The target is an EVE domain-containing protein from Streptomyces.

Target sequence: MADWIYILNPDRDTLDGEPLDKEEMHRLAEEEPELELWLSRRYTMKPGDRLWFFITRPEAAVAAVAEVDKEPWEEPGAPYLVAATLLPEATKALYRDPVGRDELGLGQVRSVQKVKPHALPALLARAGL

Starting minibinder sequence: RRRRYIASEAFNTPEGIRLVLEKGPHGPELARAVEEGDDLLISFLIVLYMNVARGLISEEEAQRAYERLMRRR

The predicted pose of the binder on its target:
């Protein structure tokens, strides 16, 4: 099991026309906790891995977390798909107290990267995991 | 369990554009978005088509999603 930083940019990433900011991720955790999100990613993730969503605006912090549901796959026009479902209570906890880039030890934020070992305890504690 | 493609820049590919122009109900809207260089609308329309083609949303839900996006712009 691995933990990944997954970047969401609300200016570009949407669910059915709604920007994926921390407010929308909170709404999903409350109202659609079983929704399977089909995301585009290049890296090899495995079922049971966690995606810690670093939401770039306005706070630039991790404010949601999901678990990978199945083996990544691809389709015509949709390279490198991954399916993940929010951990609803963990996401609600992160909504109230997001984890900023300094706590994560992030210099420049890349598209996807593994959570650094020293940052993982803070994420787990903040998410109640 | 409900499922949804999340619209992102990664779907803005020549193959995705071709699929919507050839098979999607929003071909004219996509053509305008390409002409204007509106990358968010391009990726949104491709993913909207994929969600409908897979039966993950209805055409009515897709139209409402389109109107929500356009209202914010």
């Amino acid at each position: 099991m691995a933990d990944w930083i997954y970047i969401l940019n609300p200016d570009r990433d949407t669910l059915d026309g709604e920007p994926l900011d921390k407010e929308e991720m909170h709404r999903l955790a409350e109202e659609e906790p079983e929704l399977e999100l089909w995301l585009s990613r290049r890296y090899t993730m495995k079922p049971g891995d966690r995606l810690w969503f670093f939401i770039t605006r306005p706070e630039a912090a991790v404010a949601a977390v999901a678990e990978v549901d199945k083996e990544p796959w691809e389709e015509p026009g949709a390279p490198y798909l991954v399916a993940a479902t929010l951990l609803p209570e963990a996401t609600k906890a992160l909504y109230r107290d997001p984890v900023g880039r300094d706590e994560l030890g992030l210099g420049q934020v890349r598209s996807v990267q593994k959570v650094k070992p020293h940052a993982l305890p803070a994420l787990l504690a903040r998410a109640g995991l | 369990r409900r499922r949804r493609y999340i619209a992102s820049e990664a779907f803005n590919t020549p193959e995705g554009i071709r699929l919507v122009l050839e098979k999607g109900p929003h071909g004219p809207e996509l053509a305008r978005a390409v002409e204007e260089g509106d990358d968010l609308l391009i990726s949104f329309l491709i993913v909207l088509y994929m969600n409908v083609a897979r039966g993950l949303i209805s055409e009515e839900e897709a139209q409402r999603a389109y109107e929500r996006l356009m209202r914010r712009r």

All structures and binding changes here are computed predictions, not experimental observations.

The first candidate changes binder glutamate 9 to tyrosine, leucine 40 to asparagine and methionine 50 to serine. Glu9 forms a salt bridge with target Arg12, Leu40 rests against that arginine, and Met50 grazes target Gly77 and Ala78. Would the predicted complex be more or less stable?

Much less stable, with no reliable bound arrangement. Losing both partners of Arg12 may be responsible. The starting design remains the template, the best design so far and the basis for the next candidate.

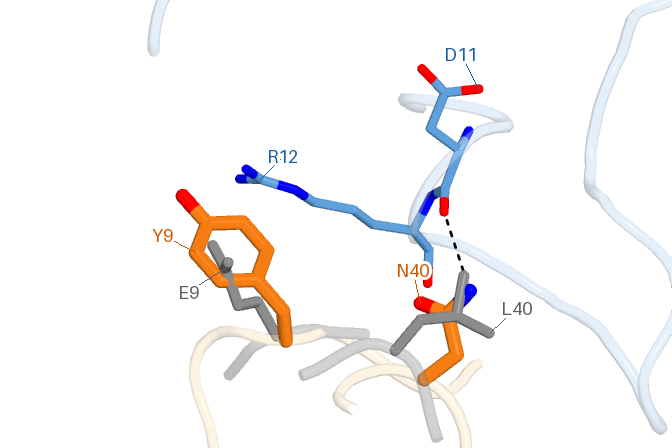
Glutamate 9 to tyrosine and leucine 40 to asparagine, with old side chains gray, new ones orange, and target Asp11 and Arg12 blue. These views use one predicted model apiece and draw its polar contacts as dashes; some don't hold up in repeat predictions, and the text doesn't count them.

Binder Arg2 pairs with target Glu32 by charge and Glu36 by backbone, while binder Ala7 makes a backbone hydrogen bond to target Thr14. Is changing arginine 2 to glycine and alanine 7 to serine a predicted upgrade or downgrade?

A large downgrade. The binder shifts, Gly2 only brushes target Leu35, and Ser7 skims target Tyr6 and residues 38 to 40. Binder Arg1 and Arg3 lose contacts too, suggesting that the replaced residues help hold this stretch in register.

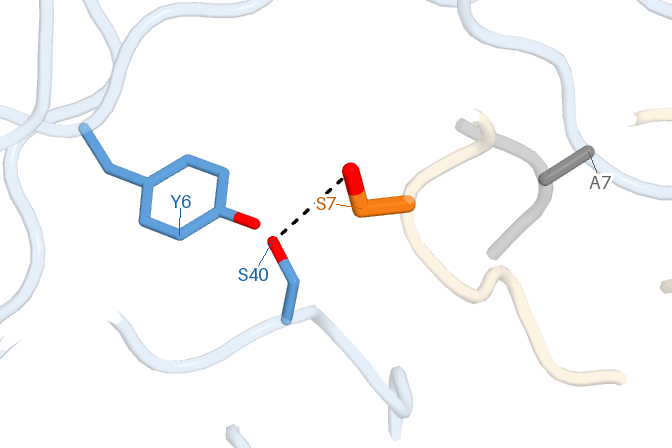
Alanine 7 to serine near target Tyr6 and Ser40, with the old binder overlaid on the new pose.

Next come tyrosine 5 to arginine, isoleucine 6 to phenylalanine and glutamate 9 to leucine. Binder Tyr5 lies against target Trp38 and Leu81, Ile6 nestles among target leucines 15, 20, 37 and 39, and Glu9 pairs with target Arg12. Would this candidate be expected to lose grip?

Yes, its grip would loosen greatly, and no convincing complex emerges. Phenylalanine may crowd the leucine cluster, though the lost tyrosine ring and salt bridge could matter as much.

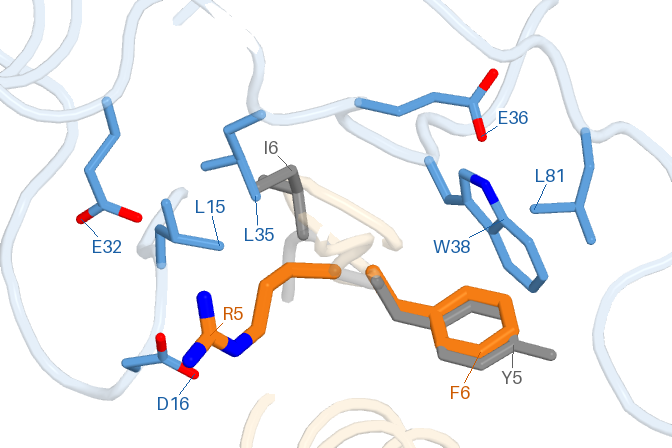
Tyrosine 5 to arginine and isoleucine 6 to phenylalanine, with target Leu15, Leu35, Trp38 and Leu81.

Another candidate combines tyrosine 5 to arginine with leucine 40 to asparagine. Besides its packing, binder Tyr5 hydrogen-bonds to target Glu75, while Leu40 meets target Arg12. Relative to the template, is the modelled binding tighter or looser?

Far looser, without a dependable placement. Arginine could in principle pair with Glu75, but probably replaces a ring poorly beside target Trp38 and Leu81. Its effect cannot be separated from that of Asn40.

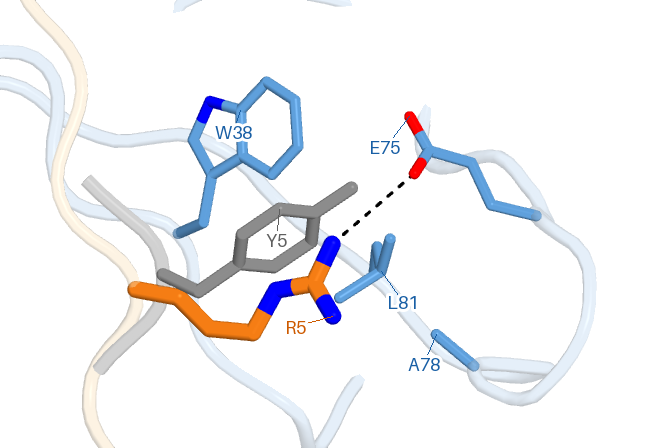
Tyrosine 5 to arginine, with target Trp38, Glu75, Ala78 and Leu81.

Binder Ala10 and Leu19 only graze target Ser40 and Pro76 respectively, while binder Phe44 covers target Gly17. Should alanine 10 to glycine, leucine 19 to tyrosine and phenylalanine 44 to tyrosine go into affinity maturation?

No; together they are predicted to undermine binding. Tyr19 settles against target Pro76 and Gly77, and binder Ser8, Phe11 and Met50 gain contacts. However, Gly10 stays marginal, and Tyr44 leaves Gly17 for a faint touch on target Thr14. That loss, or glycine's flexibility, may outweigh the gains.

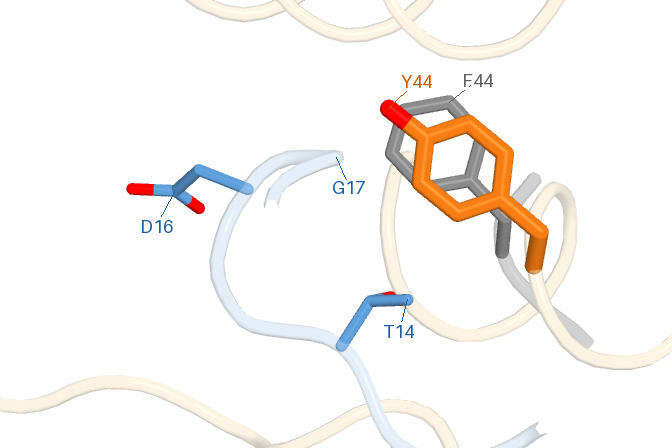
Phenylalanine 44 to tyrosine, with target Thr14, Asp16 and Gly17.

Binder Arg3 lies along target Glu36 and Trp38, Tyr5 shares that tryptophan, and Arg72 reaches target Pro19. If arginine 3 to glutamate, tyrosine 5 to arginine and arginine 72 to serine went in, would the computed complex be more or less stable?

Far less stable, with no well-defined binding mode. Glu3 would put a negative charge beside Glu36 just as Trp38 loses its aromatic neighbour, and either change could disturb the binder's strand.

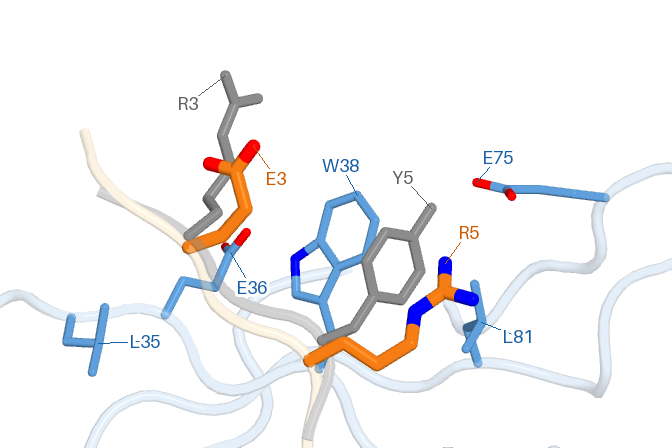
Tyrosine 5 to arginine and arginine 3 to glutamate, with target Glu36, Trp38, Glu75 and Leu81.

Binder Arg4 makes backbone hydrogen bonds to target Glu36 and Trp38, leans on Leu15 and Leu35, and forms a salt bridge with Asp16. Binder Ala10 scarcely reaches target Ser40. Is arginine 4 to histidine with alanine 10 to leucine an expected upgrade or downgrade?

A steep downgrade, leaving the binder's position uncertain. Histidine is shorter and mostly neutral, so it probably cannot reproduce the salt bridge. Leucine's bulk might also disrupt the binder's loop.

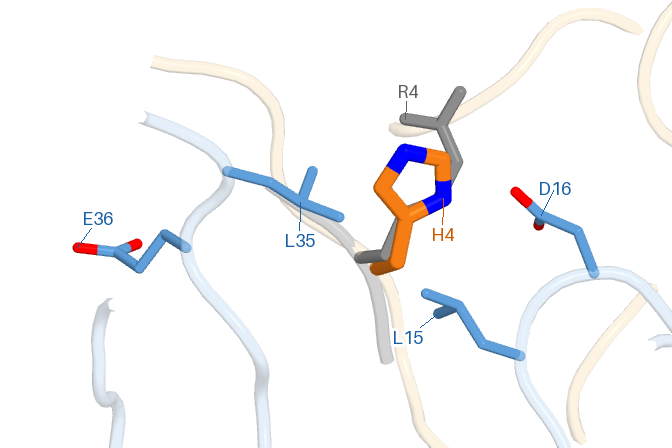
Arginine 4 to histidine, with target Leu15, Asp16, Leu35 and Glu36.

Ala65, in the binder's fourth helix, sits against target Asp16. Would the single substitution alanine 65 to isoleucine cost the binder grip?

No, its predicted grip tightens, and this candidate becomes the template. Ile65 still meets Asp16, and its larger branched side chain plausibly fills the space against that loop more fully. The gain comes even though binder Phe11 parts from target Leu81 and binder Arg72 from target Pro19.

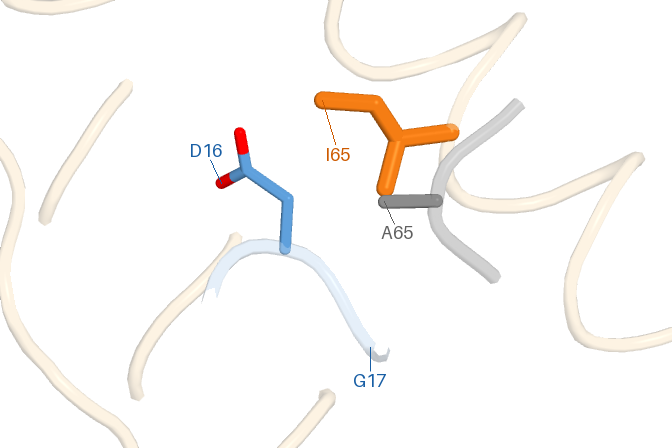
Alanine 65 to isoleucine, with target Asp16 and Gly17.

Phe44 reaches from the binder's third helix to target Gly17. Relative to the new template, is phenylalanine 44 to isoleucine predicted to give a tighter or looser binder?

Much looser, and no trustworthy complex forms. Glycine leaves its backbone exposed, and a broad ring can probably cover that surface where a shorter, branched side chain cannot. Hydrophobicity alone seems insufficient here.

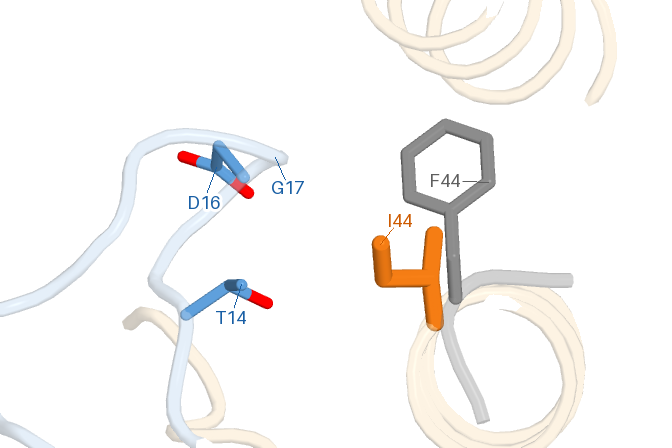
Phenylalanine 44 to isoleucine, with target Thr14, Asp16 and Gly17.

In the binder's strand, Arg3 runs alongside target Glu36 and Trp38. Should arginine 3 to leucine go into affinity maturation?

No; it severely undermines predicted binding, leaving no settled position on the target. Leucine offers hydrocarbon to the tryptophan but no charge to complement the glutamate. Since this substitution comes alone, it suggests that position 3 needs length, positive charge or both.

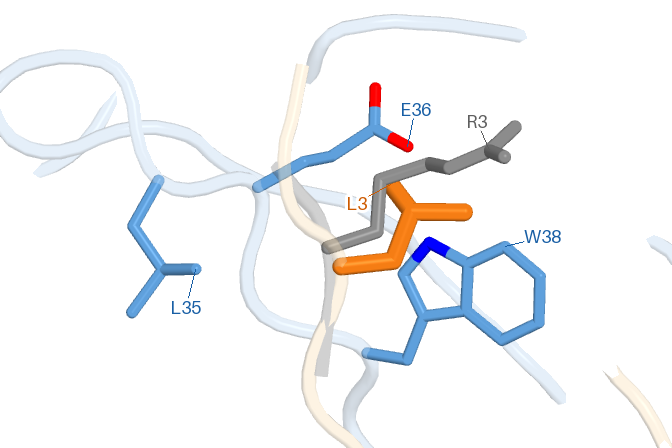
Arginine 3 to leucine, with target Leu35, Glu36 and Trp38.

Glu15, in the binder's first helix, rests against target Pro76 and Gly77. With glutamate 15 to asparagine, would the modelled complex be more or less stable?

Much less stable, and the binder cannot be placed with confidence. The modest original contacts do not explain so large an effect. Asparagine is shorter and less favorable in helices, so the damage may lie partly within the binder.

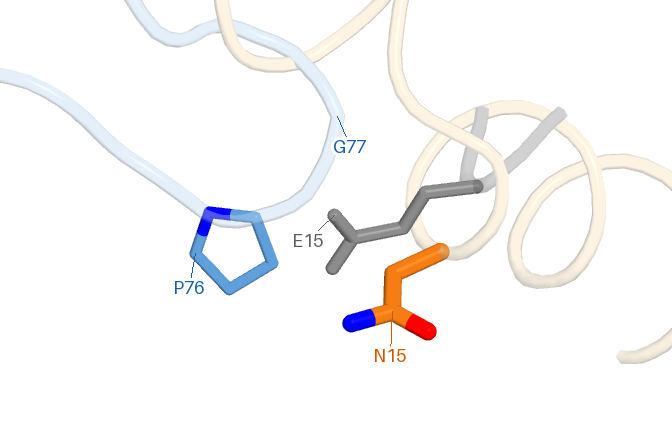
Glutamate 15 to asparagine, overlaid on the template's pose, with target Pro76 and Gly77.

In the current template, the binder's loop residue Ser8 hydrogen-bonds to target Ser40. For predicted binding, is serine 8 to histidine an upgrade or a downgrade?

A large downgrade. His8 makes no consistent contact with the target. Histidine can form hydrogen bonds too, but its ring probably cannot fit where the small hydroxyl meets Ser40.

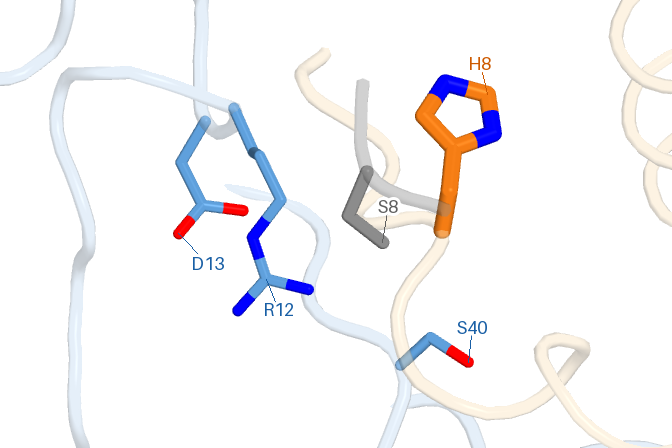
Serine 8 to histidine, with target Arg12, Asp13 and Ser40.

Binder Arg3 contacts target Glu36 and Trp38, and binder Ile65 abuts target Asp16. Would changing arginine 3 to tryptophan and isoleucine 65 to lysine loosen the computed grip?

Yes, greatly. Trp3 keeps both neighbours and Lys65 even forms a salt bridge with Asp16, but binder Leu56 comes away from target Trp38. The bulky ring may disturb packing there, and an exposed salt bridge may not repay the loss of isoleucine's nonpolar surface.

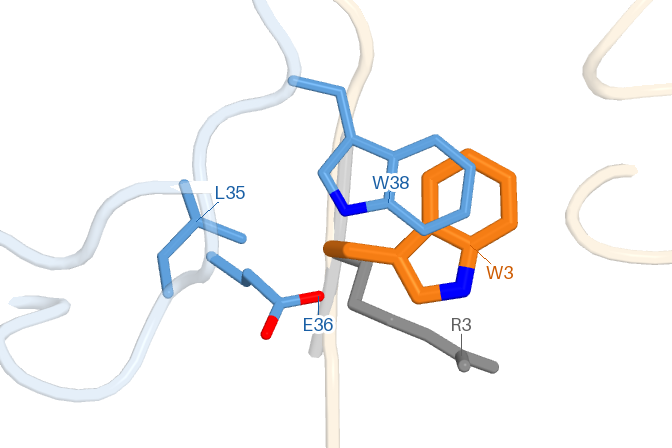
Arginine 3 to tryptophan, with target Leu35, Glu36 and Trp38.

The next candidate carries arginine 3 to histidine, glutamate 9 to aspartate and alanine 10 to leucine. The old residues respectively flank target Glu36 and Trp38, pair with target Arg12 and skim target Ser40. Is it expected to bind tighter or looser than the template?

Far looser, with no credible docked structure. Histidine gives up most of the positive charge, aspartate may fall short of Arg12, and leucine adds bulk. Any of these could contribute.

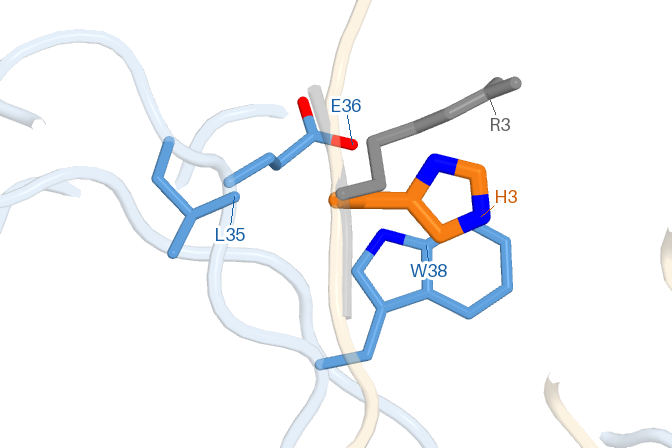
Arginine 3 to histidine, with target Leu35, Glu36 and Trp38.

Binder Arg3 still lies against target Glu36 and Trp38, and binder Leu40 against target Arg12. Should arginine 3 to lysine and leucine 40 to arginine go into affinity maturation?

Yes; the pair is predicted to boost binding, and joins Ile65 in the template. Lys3 preserves both contacts, consistent with a preference for a long, positive side chain. Arg40 now rests against target Asp11, where its charge may be welcome. Neither substitution can be credited alone.

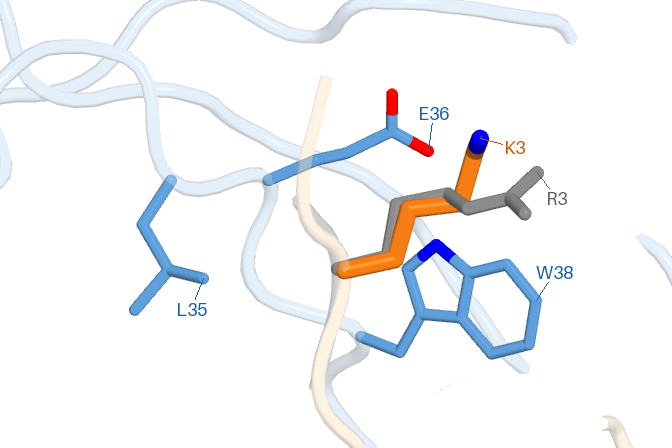
Arginine 3 to lysine, with target Leu35, Glu36 and Trp38.

Binder Tyr5 engages target Trp38, Leu81 and Glu75, whereas Leu69, in the binder's fourth helix, hardly reaches target Gly17. With tyrosine 5 to aspartate and leucine 69 to phenylalanine, would the predicted complex be more or less stable?

Far less stable. Phe69 does close onto Gly17, but Asp5 retains only Trp38. The likely cost is the lost Leu81 packing and Glu75 hydrogen bond, perhaps compounded by repulsion between the two acids.

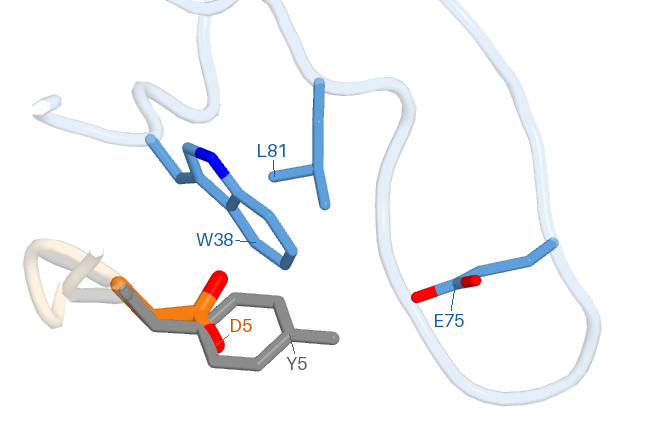
Tyrosine 5 to aspartate, with target Trp38, Glu75 and Leu81.

Now tyrosine 5 to aspartate comes with threonine 13 to asparagine and glycine 16 to asparagine. Binder Tyr5 has the same partners, while binder Thr13 and Gly16 lightly brush target Gly77. Is this a modelled upgrade or downgrade?

A major downgrade, with no clear bound arrangement. Every candidate replacing Tyr5 has fared badly, which points toward the missing ring, although each also carries other substitutions.

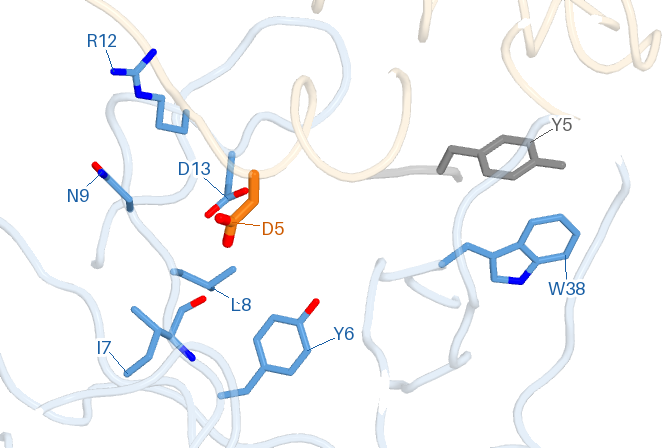
Tyrosine 5 to aspartate, overlaid on the template's pose, with target Tyr6, Arg12, Asp13 and Trp38.

Binder Ile6 occupies the target's leucine cluster beside Trp38, Phe11 meets target Pro79, and Glu15 hydrogen-bonds to the backbone of target Gly77. Would isoleucine 6 to arginine, phenylalanine 11 to serine and glutamate 15 to lysine cost the binder grip?

Yes, its predicted grip loosens sharply, and its placement becomes unreliable. Burying a charge among leucines is probably costly, though removing a ring and reversing a charge may add to the harm.

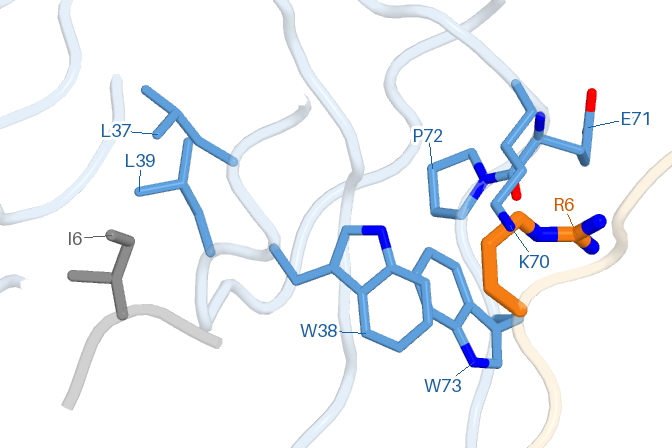
Isoleucine 6 to arginine, overlaid on the template's pose, with target Leu37, Trp38, Leu39 and Trp73.

Binder Gly16 and Leu69 just graze target Gly77 and Gly17 respectively, and binder Arg40 rests against target Asp11. With glycine 16 to asparagine, arginine 40 to leucine and leucine 69 to phenylalanine, is computed binding tighter or looser than the template's?

Tighter, and all three are kept. Asn16 lies against Gly77 and hydrogen-bonds to its backbone, as binder Glu15 gives up those contacts. Leu40 returns to target Arg12, and Phe69 joins binder Phe44 on Gly17. Better coverage of the two target glycines may explain the gain. Asn16 and Phe69 each appeared earlier in a poor candidate containing Asp5, which strengthens the suspicion against that aspartate.

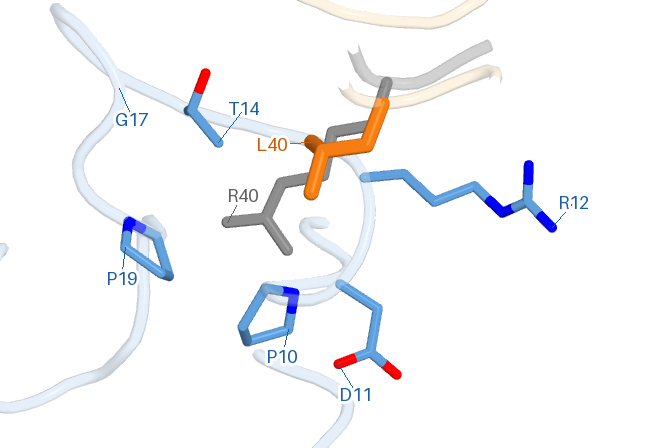
Arginine 40 to leucine, with target Asp11, Arg12, Thr14 and Gly17.

This candidate is the best overall, with far better predicted binding than the start. It carries arginine 3 to lysine, glycine 16 to asparagine, alanine 65 to isoleucine and leucine 69 to phenylalanine.

Final sequence: RRKRYIASEAFNTPENIRLVLEKGPHGPELARAVEEGDDLLISFLIVLYMNVARGLISEEEAQRIYERFMRRR

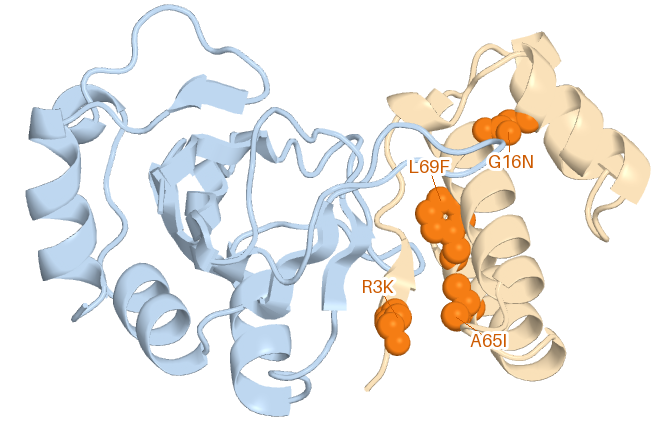
The whole final complex, with the target pale blue, the binder pale orange and side chains that differ from the start as orange spheres.

The predictions favor a binder whose residues 2 to 6 pair with the target strand at Glu36 and Trp38. Long, positive side chains at binder positions 1 to 4 suit the surrounding acids, with either lysine or arginine at 3. Binder Tyr5, Arg54 and Leu56 gather around target Trp38, and Ile6 supplies a branched hydrocarbon to the target's leucine cluster. In the binder's following loop, a small serine at 8 and a glutamate at 9 serve target Ser40 and Arg12.

Around this core, the favored design places isoleucine at 65 against target Asp16, phenylalanines at 44 and 69 over target Gly17, and asparagine at 16 beside target Gly77. Position 40 accommodates leucine or arginine. The clearest substitutions to avoid, each tested alone, are leucine at 3, histidine at 8, asparagine at 15 and isoleucine at 44. Combined substitutions also argue, less directly, against charged residues at 5 or 6 and against removing the arginines at 2 and 4.